# Side-chain swaps in a minibinder against OpuCA

The target is the bacterial carnitine transport ATP-binding protein OpuCA.

Target sequence: MSFVEIQNLTFSYSGTSNIIDNFSFCMDKGEIVGILGPSGRGKSTLLRLIAGLESPLKGSIVISGKTVLDAATYIPPEKRSVGMVFQDYALFPHLNVSKNIQFGLHRLSGSERAKRVQEMLELVQLRDYEKRYPHELSGGQQQRVALARALAPQPIILLMDEPFSNLDADLKEHIRGELGNILRKAGITCLFVTHDQRDVEAICDRVFTMV

Starting binder: QSRFDYDAFVNSDKDEESRKFKIKYLMQQFEQVLLDFDEDDEDDDDDDDDDDEIRELMKEMLEFFKEYFKKLAEKQQ

This is the structural model for those sequences.
């Protein structure tokens, strides 16, 4: 049984041709899937639709057996339990690592938040960095903080938008390996978009090519 | 004024659609978190300055993001 089911998703901006046209896709729980394709082919738009930040012309999206979108249903983004890692990581520069990671944990008690932050720092191997600020981190370390922040609330799916585009080529191979290991340790269902085949080869269980 | 460098945060994305995506996502997350803080009847006796700092940051960032979209709408008149 598929964990994510997207059926006949169609989207365009008003007055334009369809950016996404009758798109169908599925993935299993715990699978790491990469959407591969050139820039401008709707990869980031697909993530926006899954996250609930755009509304399609037609189609449906089901995650973990729950319809988040169809002709009659729209679940808003904050209620979809979707984690996001943005291309620029979007860390809050005046908050340290610990505060960045706990940023969505407002419903936990202080002791529960502290415990969760330590679990995330262990997962991403940044235990000694909790008081550091984003400008004191390498690009790979910033990615790991963004990942920890996204995983801390225990989302049902993690979406990543071009996670390697802003990294120097010399660093990409190592950081790909680190990301893959962290995602597999977390057991998270993950969908990410990229234009670089080496990203999908290094990390993904499966690739879907978008033309 | 604000400790948050809004120009650096907004301009970290190279294209406008990615920027709008990031900001819209964060606004919706922040609005829900702030609503939860206001409606929480639980005793917040953790006495955690991090909560106050994070709450004030969310309010500050949300105001900036609202102004961002307000100015964007004015340009499209």
């Amino acid at each position: 049984m598929s964990f994510v089911e997207i059926q006949n998703l169609t989207f365009s901006y008003s007055g334009t041709s369809n950016i996404i046209d009758n798109f169908s896709f599925c993935m299993d729980k715990g699978e790491i899937v990469g959407i591969l394709g050139p820039s401008g082919r709707g990869k980031s738009t697909l993530l926006r639709l899954i996250a609930g930040l755009e509304s399609p012309l037609k189609g449906s999206i089901v995650i973990s057996g729950k319809t988040v979108l169809d002709a009659a249903t729209y679940i808003p983004p904050e209620k979809r339990s979707v984690g996001m890692v943005f291309q620029d990581y979007a860390l809050f520069p005046h908050l340290n690592v610990s505060k960045n990671i706990q940023f969505g944990l407002h419903r936990l008690s202080g002791s529960e938040r502290a415990k969760r932050v330590q679990e995330m720092l262990e997962l991403v191997q940044l235990r000694d960095y909790e008081k550091r600020y984003p400008h004191e981190l390498s690009g790979g370390q910033q990615q790991r903080v963004a990942l920890a922040r996204a995983l801390a609330p225990q989302p049902i799916i993690l979406l990543m938008d071009e996670p390697f585009s802003n990294l120097d080529a010399d660093l990409k191979e190592h950081i790909r390996g680190e990301l893959g290991n962290i995602l597999r340790k977390a057991g998270i269902t993950c969908l990410f978009v990229t234009h670089d085949q080496r990203d999908v080869e290094a990390i993904c269980d499966r690739v879907f090519t978008m033309v | 004024q604000s400790r948050f460098d809004y120009d650096a945060f907004v301009n970290s994305d190279k294209d406008e659609e990615s920027r709008k995506f990031k900001i819209k996502y964060l606004m919706q997350q922040f609005e829900q978190v702030l609503l939860d803080f206001d409606e929480d009847d639980e005793d917040d006796d953790d006495d955690d300055d991090d909560d106050d700092e994070i709450r004030e940051l969310m309010k500050e960032m949300l105001e900036f993001f609202k102004e961002y979209f307000k100015k964007l709408a004015e340009k499209q008149q």

All structures and effects on binding described here are computer predictions, not laboratory measurements.

## 1. D51I and E53R

In the binder's third helix, D51 and E53 form salt bridges with target R113 and K99. Swapping both leaves the ranking about level with the reference, the best design so far, so neither is kept. I51 rests against R113, R53 puts a positive charge beside K99, and binder D50 gains a hydrogen bond to target Q102. The original bridges appear dispensable.

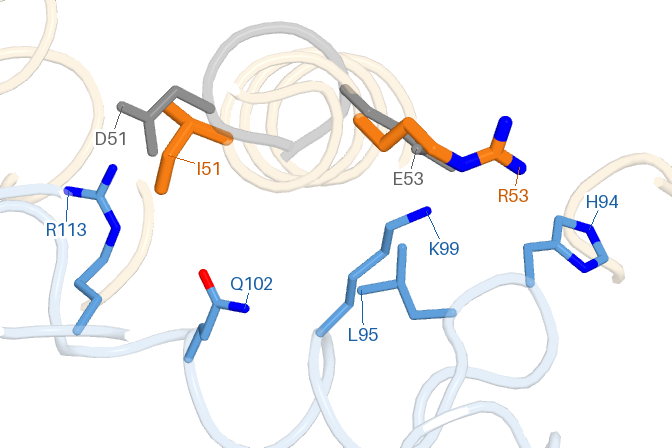
E53R and D51I near target K99, Q102 and R113, with old side chains in gray, new ones in orange and target residues in blue. Dashes in these pictures mark polar contacts in a single prediction; the description keeps to bonds found in a majority of the models.

## 2. D49E

Binder D49, also in the third helix, has no stable contact with the target. The predicted effect of lengthening it is neutral, and the reference stands. E49 makes no lasting contact either.

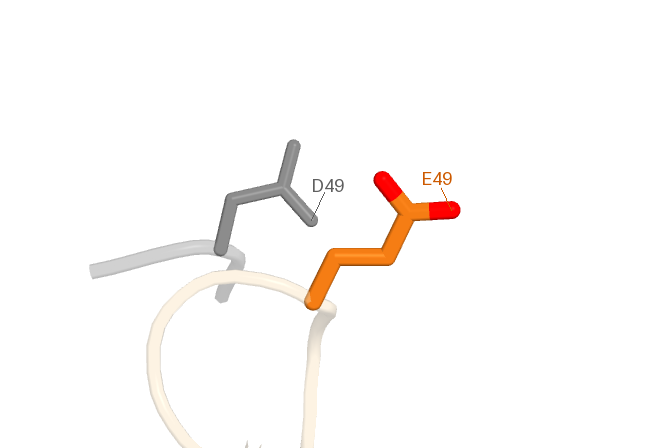
D49E, with no target residue near enough to draw.

## 3. E17D and Q29I

On the binder's second helix, E17 grazes target Y13 and R48, while Q29 brushes P77 and E78. The pair ranks about the same and is dropped. D17 only skims R48, and I29 lies against E78, a charged partner that probably offers a hydrophobic side chain little.

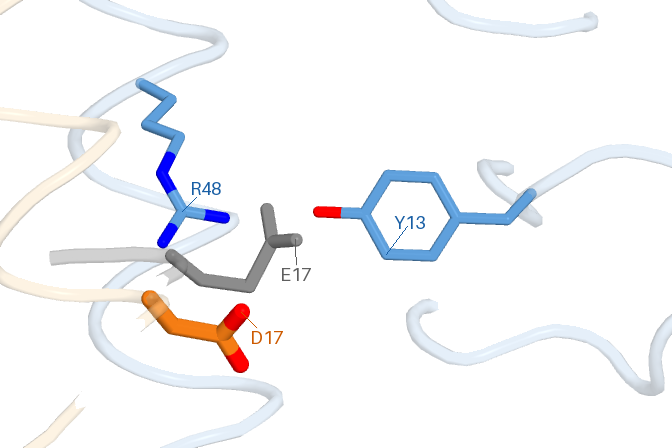
E17D beside target Y13 and R48.

## 4. E17D

This step shortens binder E17 alone, at the fringe of target Y13 and R48. The ranking is essentially unchanged, and E17 stays. D17 preserves the charge and a faint contact with R48.

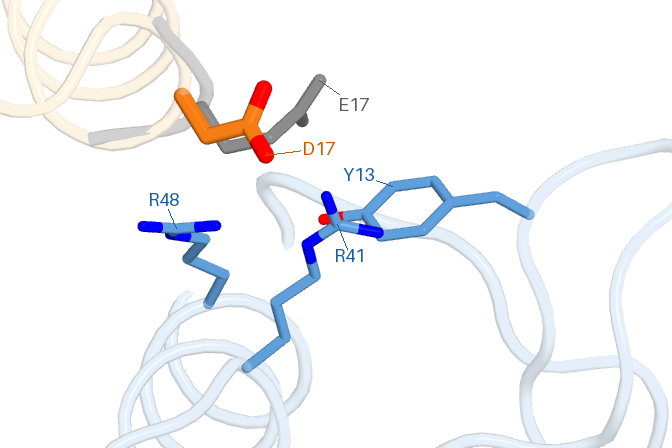
E17D with target Y13, R41 and R48.

## 5. S12R

Binder S12, in the first helix, hydrogen-bonds to target D88. With arginine, the predicted effect is negligible, so serine remains. R12 forms a salt bridge with D88, perhaps merely trading one polar interaction for another of similar worth.

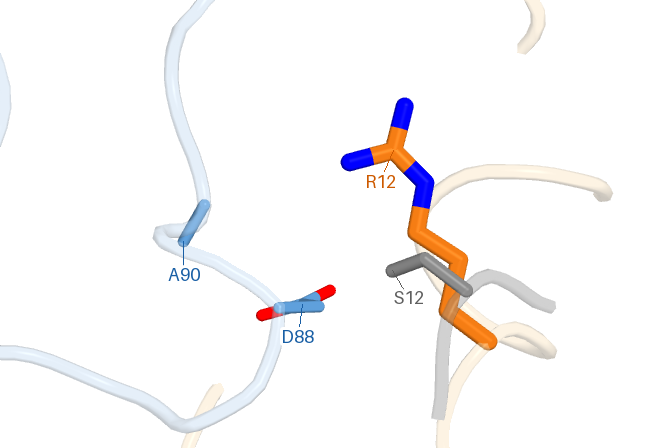
S12R near target D88 and A90.

## 6. D5Y and Y25W

Binder D5, in the first helix, has no steady partner. Y25, in the second, lies against target L53, M84 and F86 and hydrogen-bonds to the backbone of V82. The double swap ranks better and becomes the reference.

Y5 reaches target H94. W25 gives up the hydrogen bond but extends its packing to A51, P77 and V82. The larger ring plausibly fills this hydrophobic patch more fully, although either swap could supply the gain.

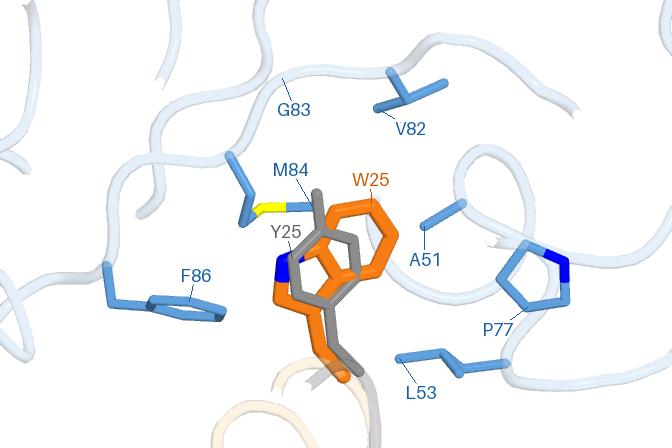
Y25W among target A51, L53, P77, V82, M84 and F86.

## 7. W25Y and D50Q

Binder W25 covers the patch around target M84, and D50 in the third helix pairs with target K99. The predicted effect of swapping them is negative, so both stay. Y25 regains its backbone hydrogen bond but covers less surface, and Q50 loses the salt bridge, only grazing Q102. This fits a preference for tryptophan without isolating it.

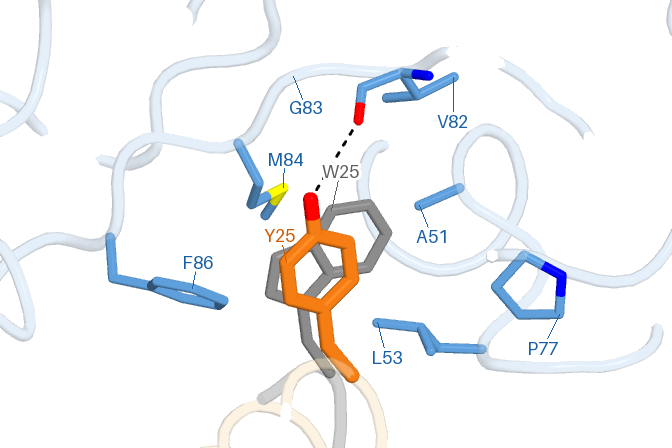
W25Y among target A51, L53, P77, V82, M84 and F86.

## 8. S12D and K24F

Binder S12 hydrogen-bonds to target D88, while K24, in the second helix, touches target L53 and bonds to its backbone. This variant ranks far worse and is discarded. No reliable bound arrangement emerges, so its contacts cannot be read. Repulsion between D12 and D88 is a possible cause, as is losing the K24 bond.

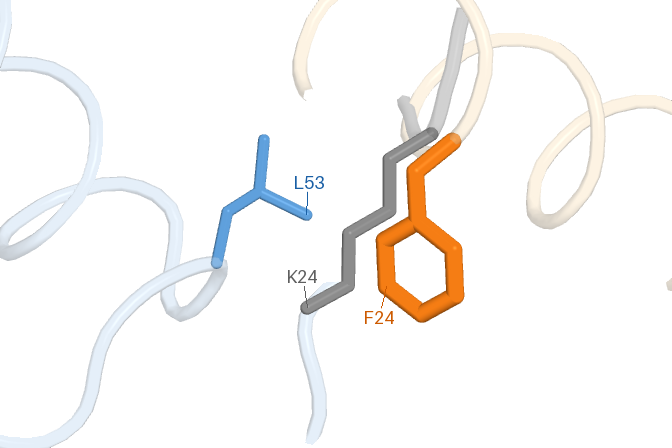
K24F next to target L53.

## 9. E17D

In the present reference, binder E17 hydrogen-bonds to target Y13 and, through its backbone, to R48. Aspartate makes no appreciable difference to the ranking and is not adopted. D17 keeps only the backbone bond, suggesting that the link to Y13 matters little.

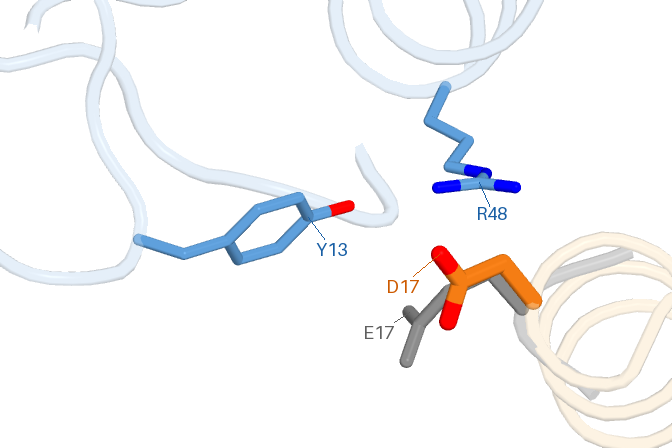
E17D alongside target Y13 and R48.

## 10. L26F

Binder L26, in the second helix, touches target F92. The predicted effect of phenylalanine is positive, and this design takes over as the reference. F26 keeps that contact and adds F86, A90 and R149. As the only swap, it earns the credit, probably because its broad ring fills space between the target's aromatic side chains that leucine leaves open.

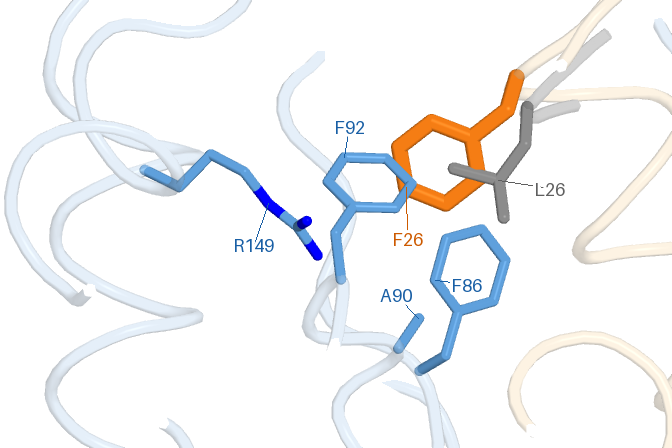
L26F amid target F86, A90, F92 and R149.

## 11. E53Q and M61N

In the binder's third helix, E53 pairs with target K99 and M61 leans on target F92. Replacing both with amides ranks far worse, and the reference holds. Neither new residue keeps a stable contact. Since step 1 tolerates losing the E53 bridge, the likelier cause is removing the hydrophobic methionine from F92.

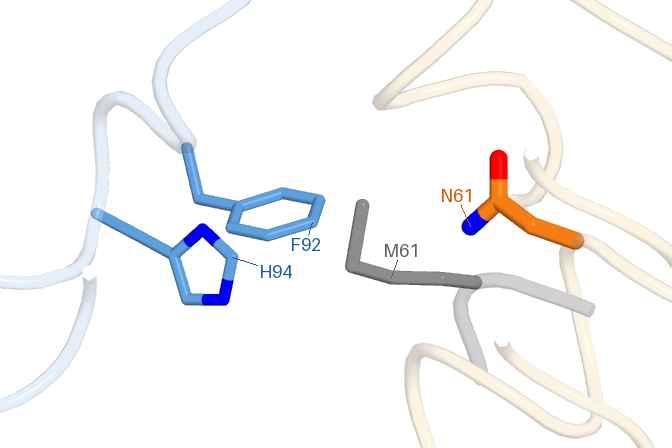
M61N near target F92 and H94.

## 12. S2G, F26Y, D48A and M58K

Binder S2, in the first helix, grazes target H94, and F26 sits between target F86 and F92. In the third helix, D48 pairs with target R113 and M58 contacts F103. The predicted effect is strongly negative, and all four swaps are rejected.

G2, A48 and K58 have no steady partners. Y26 hydrogen-bonds to R149 and touches F103 but leaves A90. Either a hydroxyl in this hydrophobic site or a charge replacing M58 could be costly; the step cannot separate them.

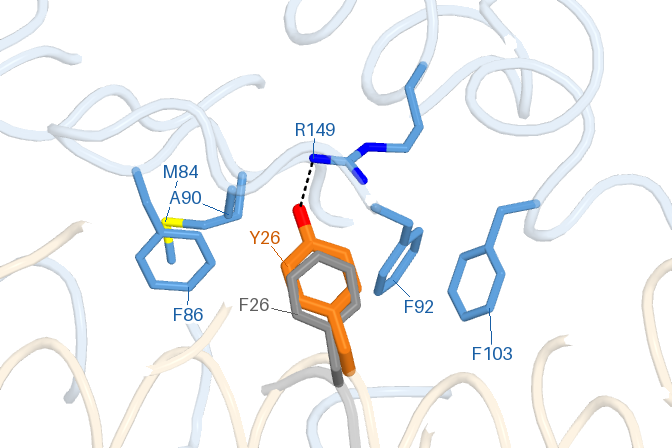
F26Y among target F86, A90, F92, F103 and R149.

## 13. D36N and M61E

Binder D36, ending the second helix, hydrogen-bonds to target H106 and forms a salt bridge with R107, while M61 touches F92. The ranking is much worse, so neither swap survives. N36 retains only packing against H106, and E61 loses F92. A polar residue at 61 again accompanies a large drop, though the broken D36 interactions may contribute.

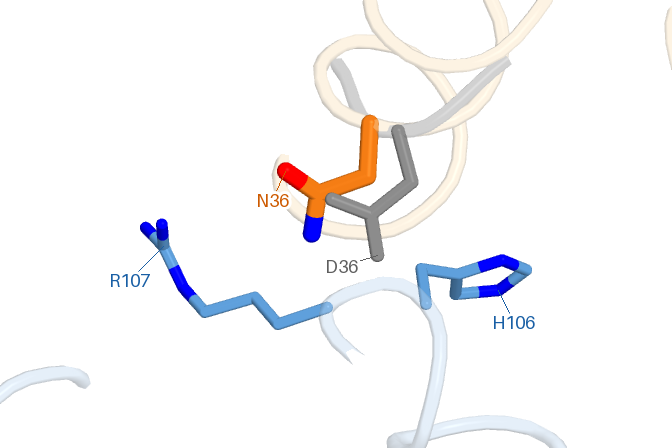
D36N near target H106 and R107, with the old binder overlaid on the new pose.

## 14. Y5I and K22Y

Binder Y5 lies on target P93 and H94. K22, in the second helix, touches target F86 and A90 and pairs with D88. Together the swaps have a large negative predicted effect and are set aside. I5 keeps only H94, and Y22 contacts F86 and D88 without a salt bridge. Binder Y6 and F9 also lose contacts. The missing positive charge is a plausible, unisolated cause.

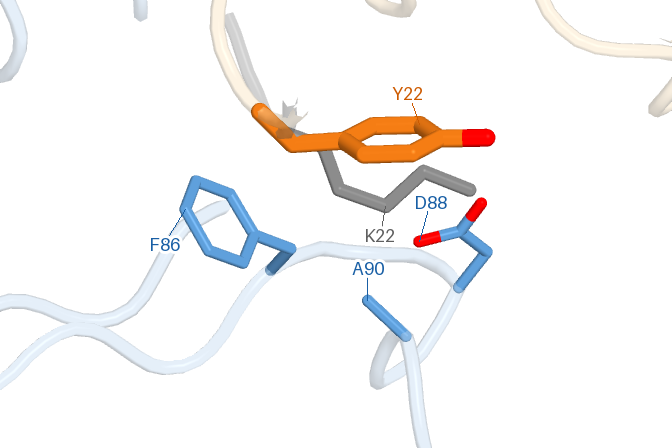
K22Y beside target F86, D88 and A90.

## 15. Y5F, F30L, V33I and D48P

Binder Y5 contacts target P93 and H94, and D48 pairs with R113. In the second helix, F30 touches target F92 and F103, and V33 touches H106. The variant ranks about level, leaving the reference in place. F5 loses P93, L30 loses F92 and P48 has no partner, while I33 adds F103. These changes may be individually mild or may offset one another.

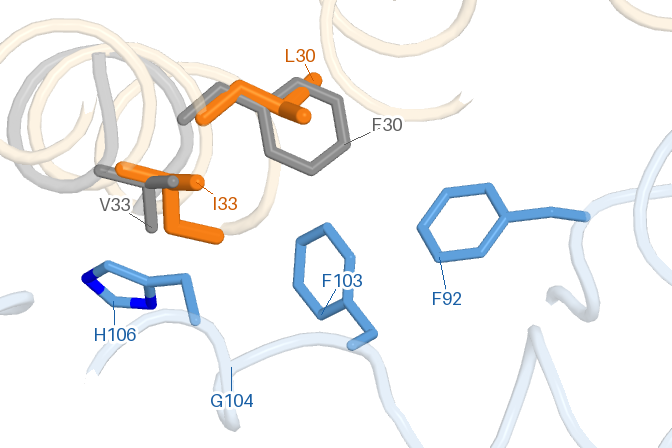
V33I and F30L near target F92, F103 and H106.

## 16. D13A and S18Y

Binder D13, in the loop after the first helix, sits close to the like-charged target D88. S18, in the second helix, has no lasting contact. The pair ranks better and is carried forward.

A13 hydrogen-bonds to D88 through its backbone. Y18 lies against target F86, Q87 and D161, bonding to D161 and the backbone of Q87. Both relief of repulsion and a new aromatic anchor could explain the gain.

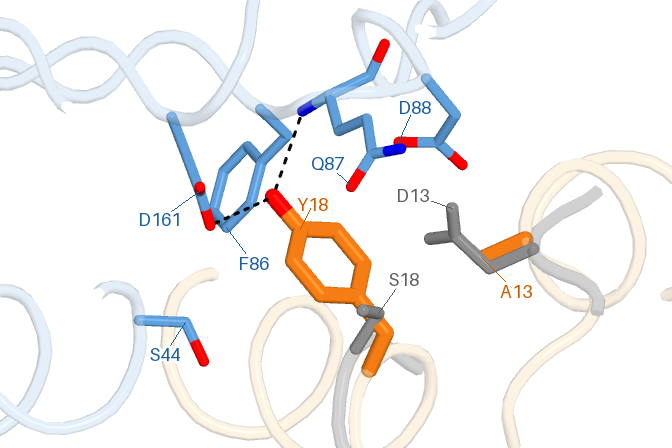
S18Y and D13A near target F86, Q87, D88 and D161.

## 17. A13D, E17D, K22E and F30I

Binder A13 and K22 both engage target D88, E17 skims target R41 and R48, and F30 touches F92 and F103. The predicted effect is sharply negative, and nothing is kept. D17 forms salt bridges with both arginines, but D13 loses its contact, I30 loses F92, and E22 faces D88 with a like charge. That repulsion is a likely contributor.

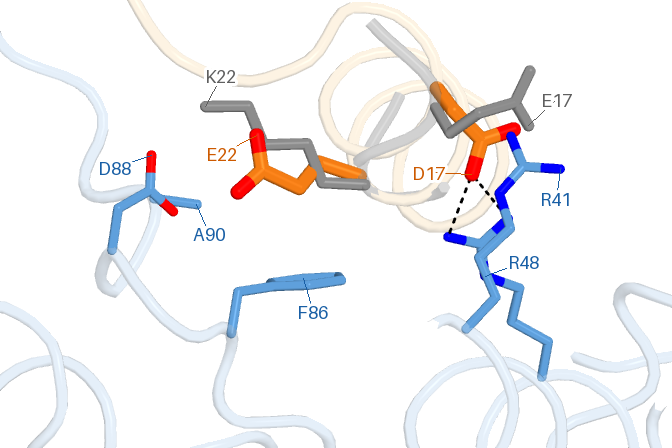
K22E and E17D with target R41, R48, F86 and D88.

## 18. E17D, Q28H, V33I and D45E

Along the binder's second helix, E17 grazes target R41 and R48, Q28 touches P77, and V33 touches H106. Loop residue D45 has no stable partner. This combination ranks better and becomes the reference.

D17 forms a salt bridge with R48, and H28 keeps P77 while adding a hydrogen bond to E78. I33 stays on H106, and E45 remains unengaged. E17D alone is neutral in earlier backgrounds, which makes H28 an attractive explanation, but no swap is isolated here.

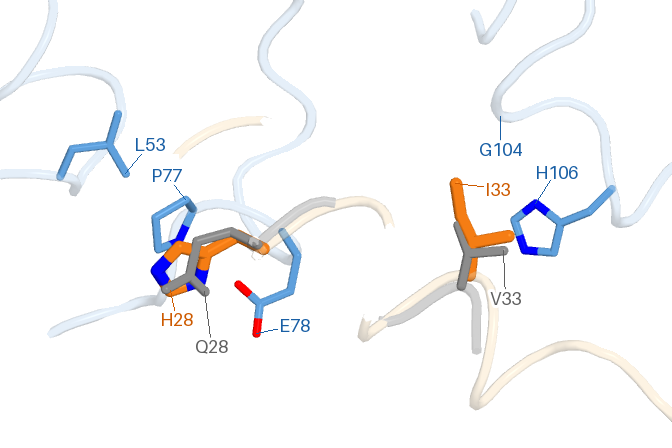
Q28H and V33I near target P77, E78 and H106.

## The best design

The design from step 18 is the best overall. It ranks far better than the start, has a confidently predicted interface, and carries D5Y, D13A, E17D, S18Y, Y25W, L26F, Q28H, V33I and D45E.

Final binder: QSRFYYDAFVNSAKDEDYRKFKIKWFMHQFEQILLDFDEDDEDDEDDDDDDDEIRELMKEMLEFFKEYFKKLAEKQQ

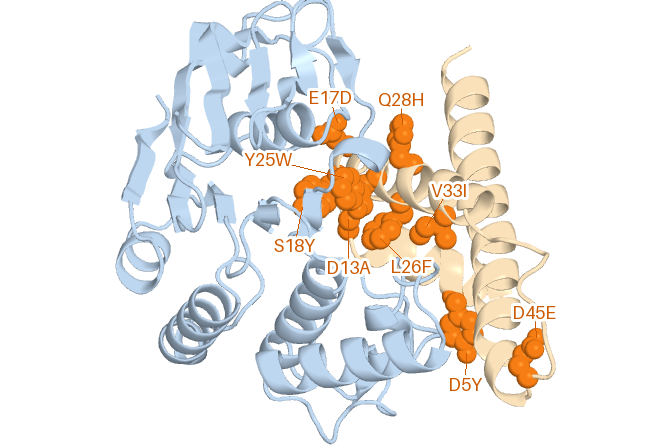
The final complex, with the target in pale blue, the binder in pale orange and side chains that differ from the start as orange spheres.

## What the predictions favor

The predictions favor large aromatic side chains on the binder's second helix: W25 over target L53, M84 and F86, F26 between F86 and F92, and Y18 reaching Q87 and D161. Only F26 is supported by a swap made alone. Hydrophobic binder residues F9, F21, F30, M58 and M61 extend this core, and an aromatic at 5 covers target H94.

Around target D88, the favored arrangement is a positive binder K22, a hydrogen-bond donor at 12 and an uncharged residue at 13. At the rim, binder D17, H28 and D36 complement target R48, E78 and R107, while the salt bridges from binder 51 and 53 appear optional.

The changes to avoid, all inferred from combined swaps, are acids near target D88, polar or charged replacements for binder M58 and M61, and possibly a hydroxyl on F26.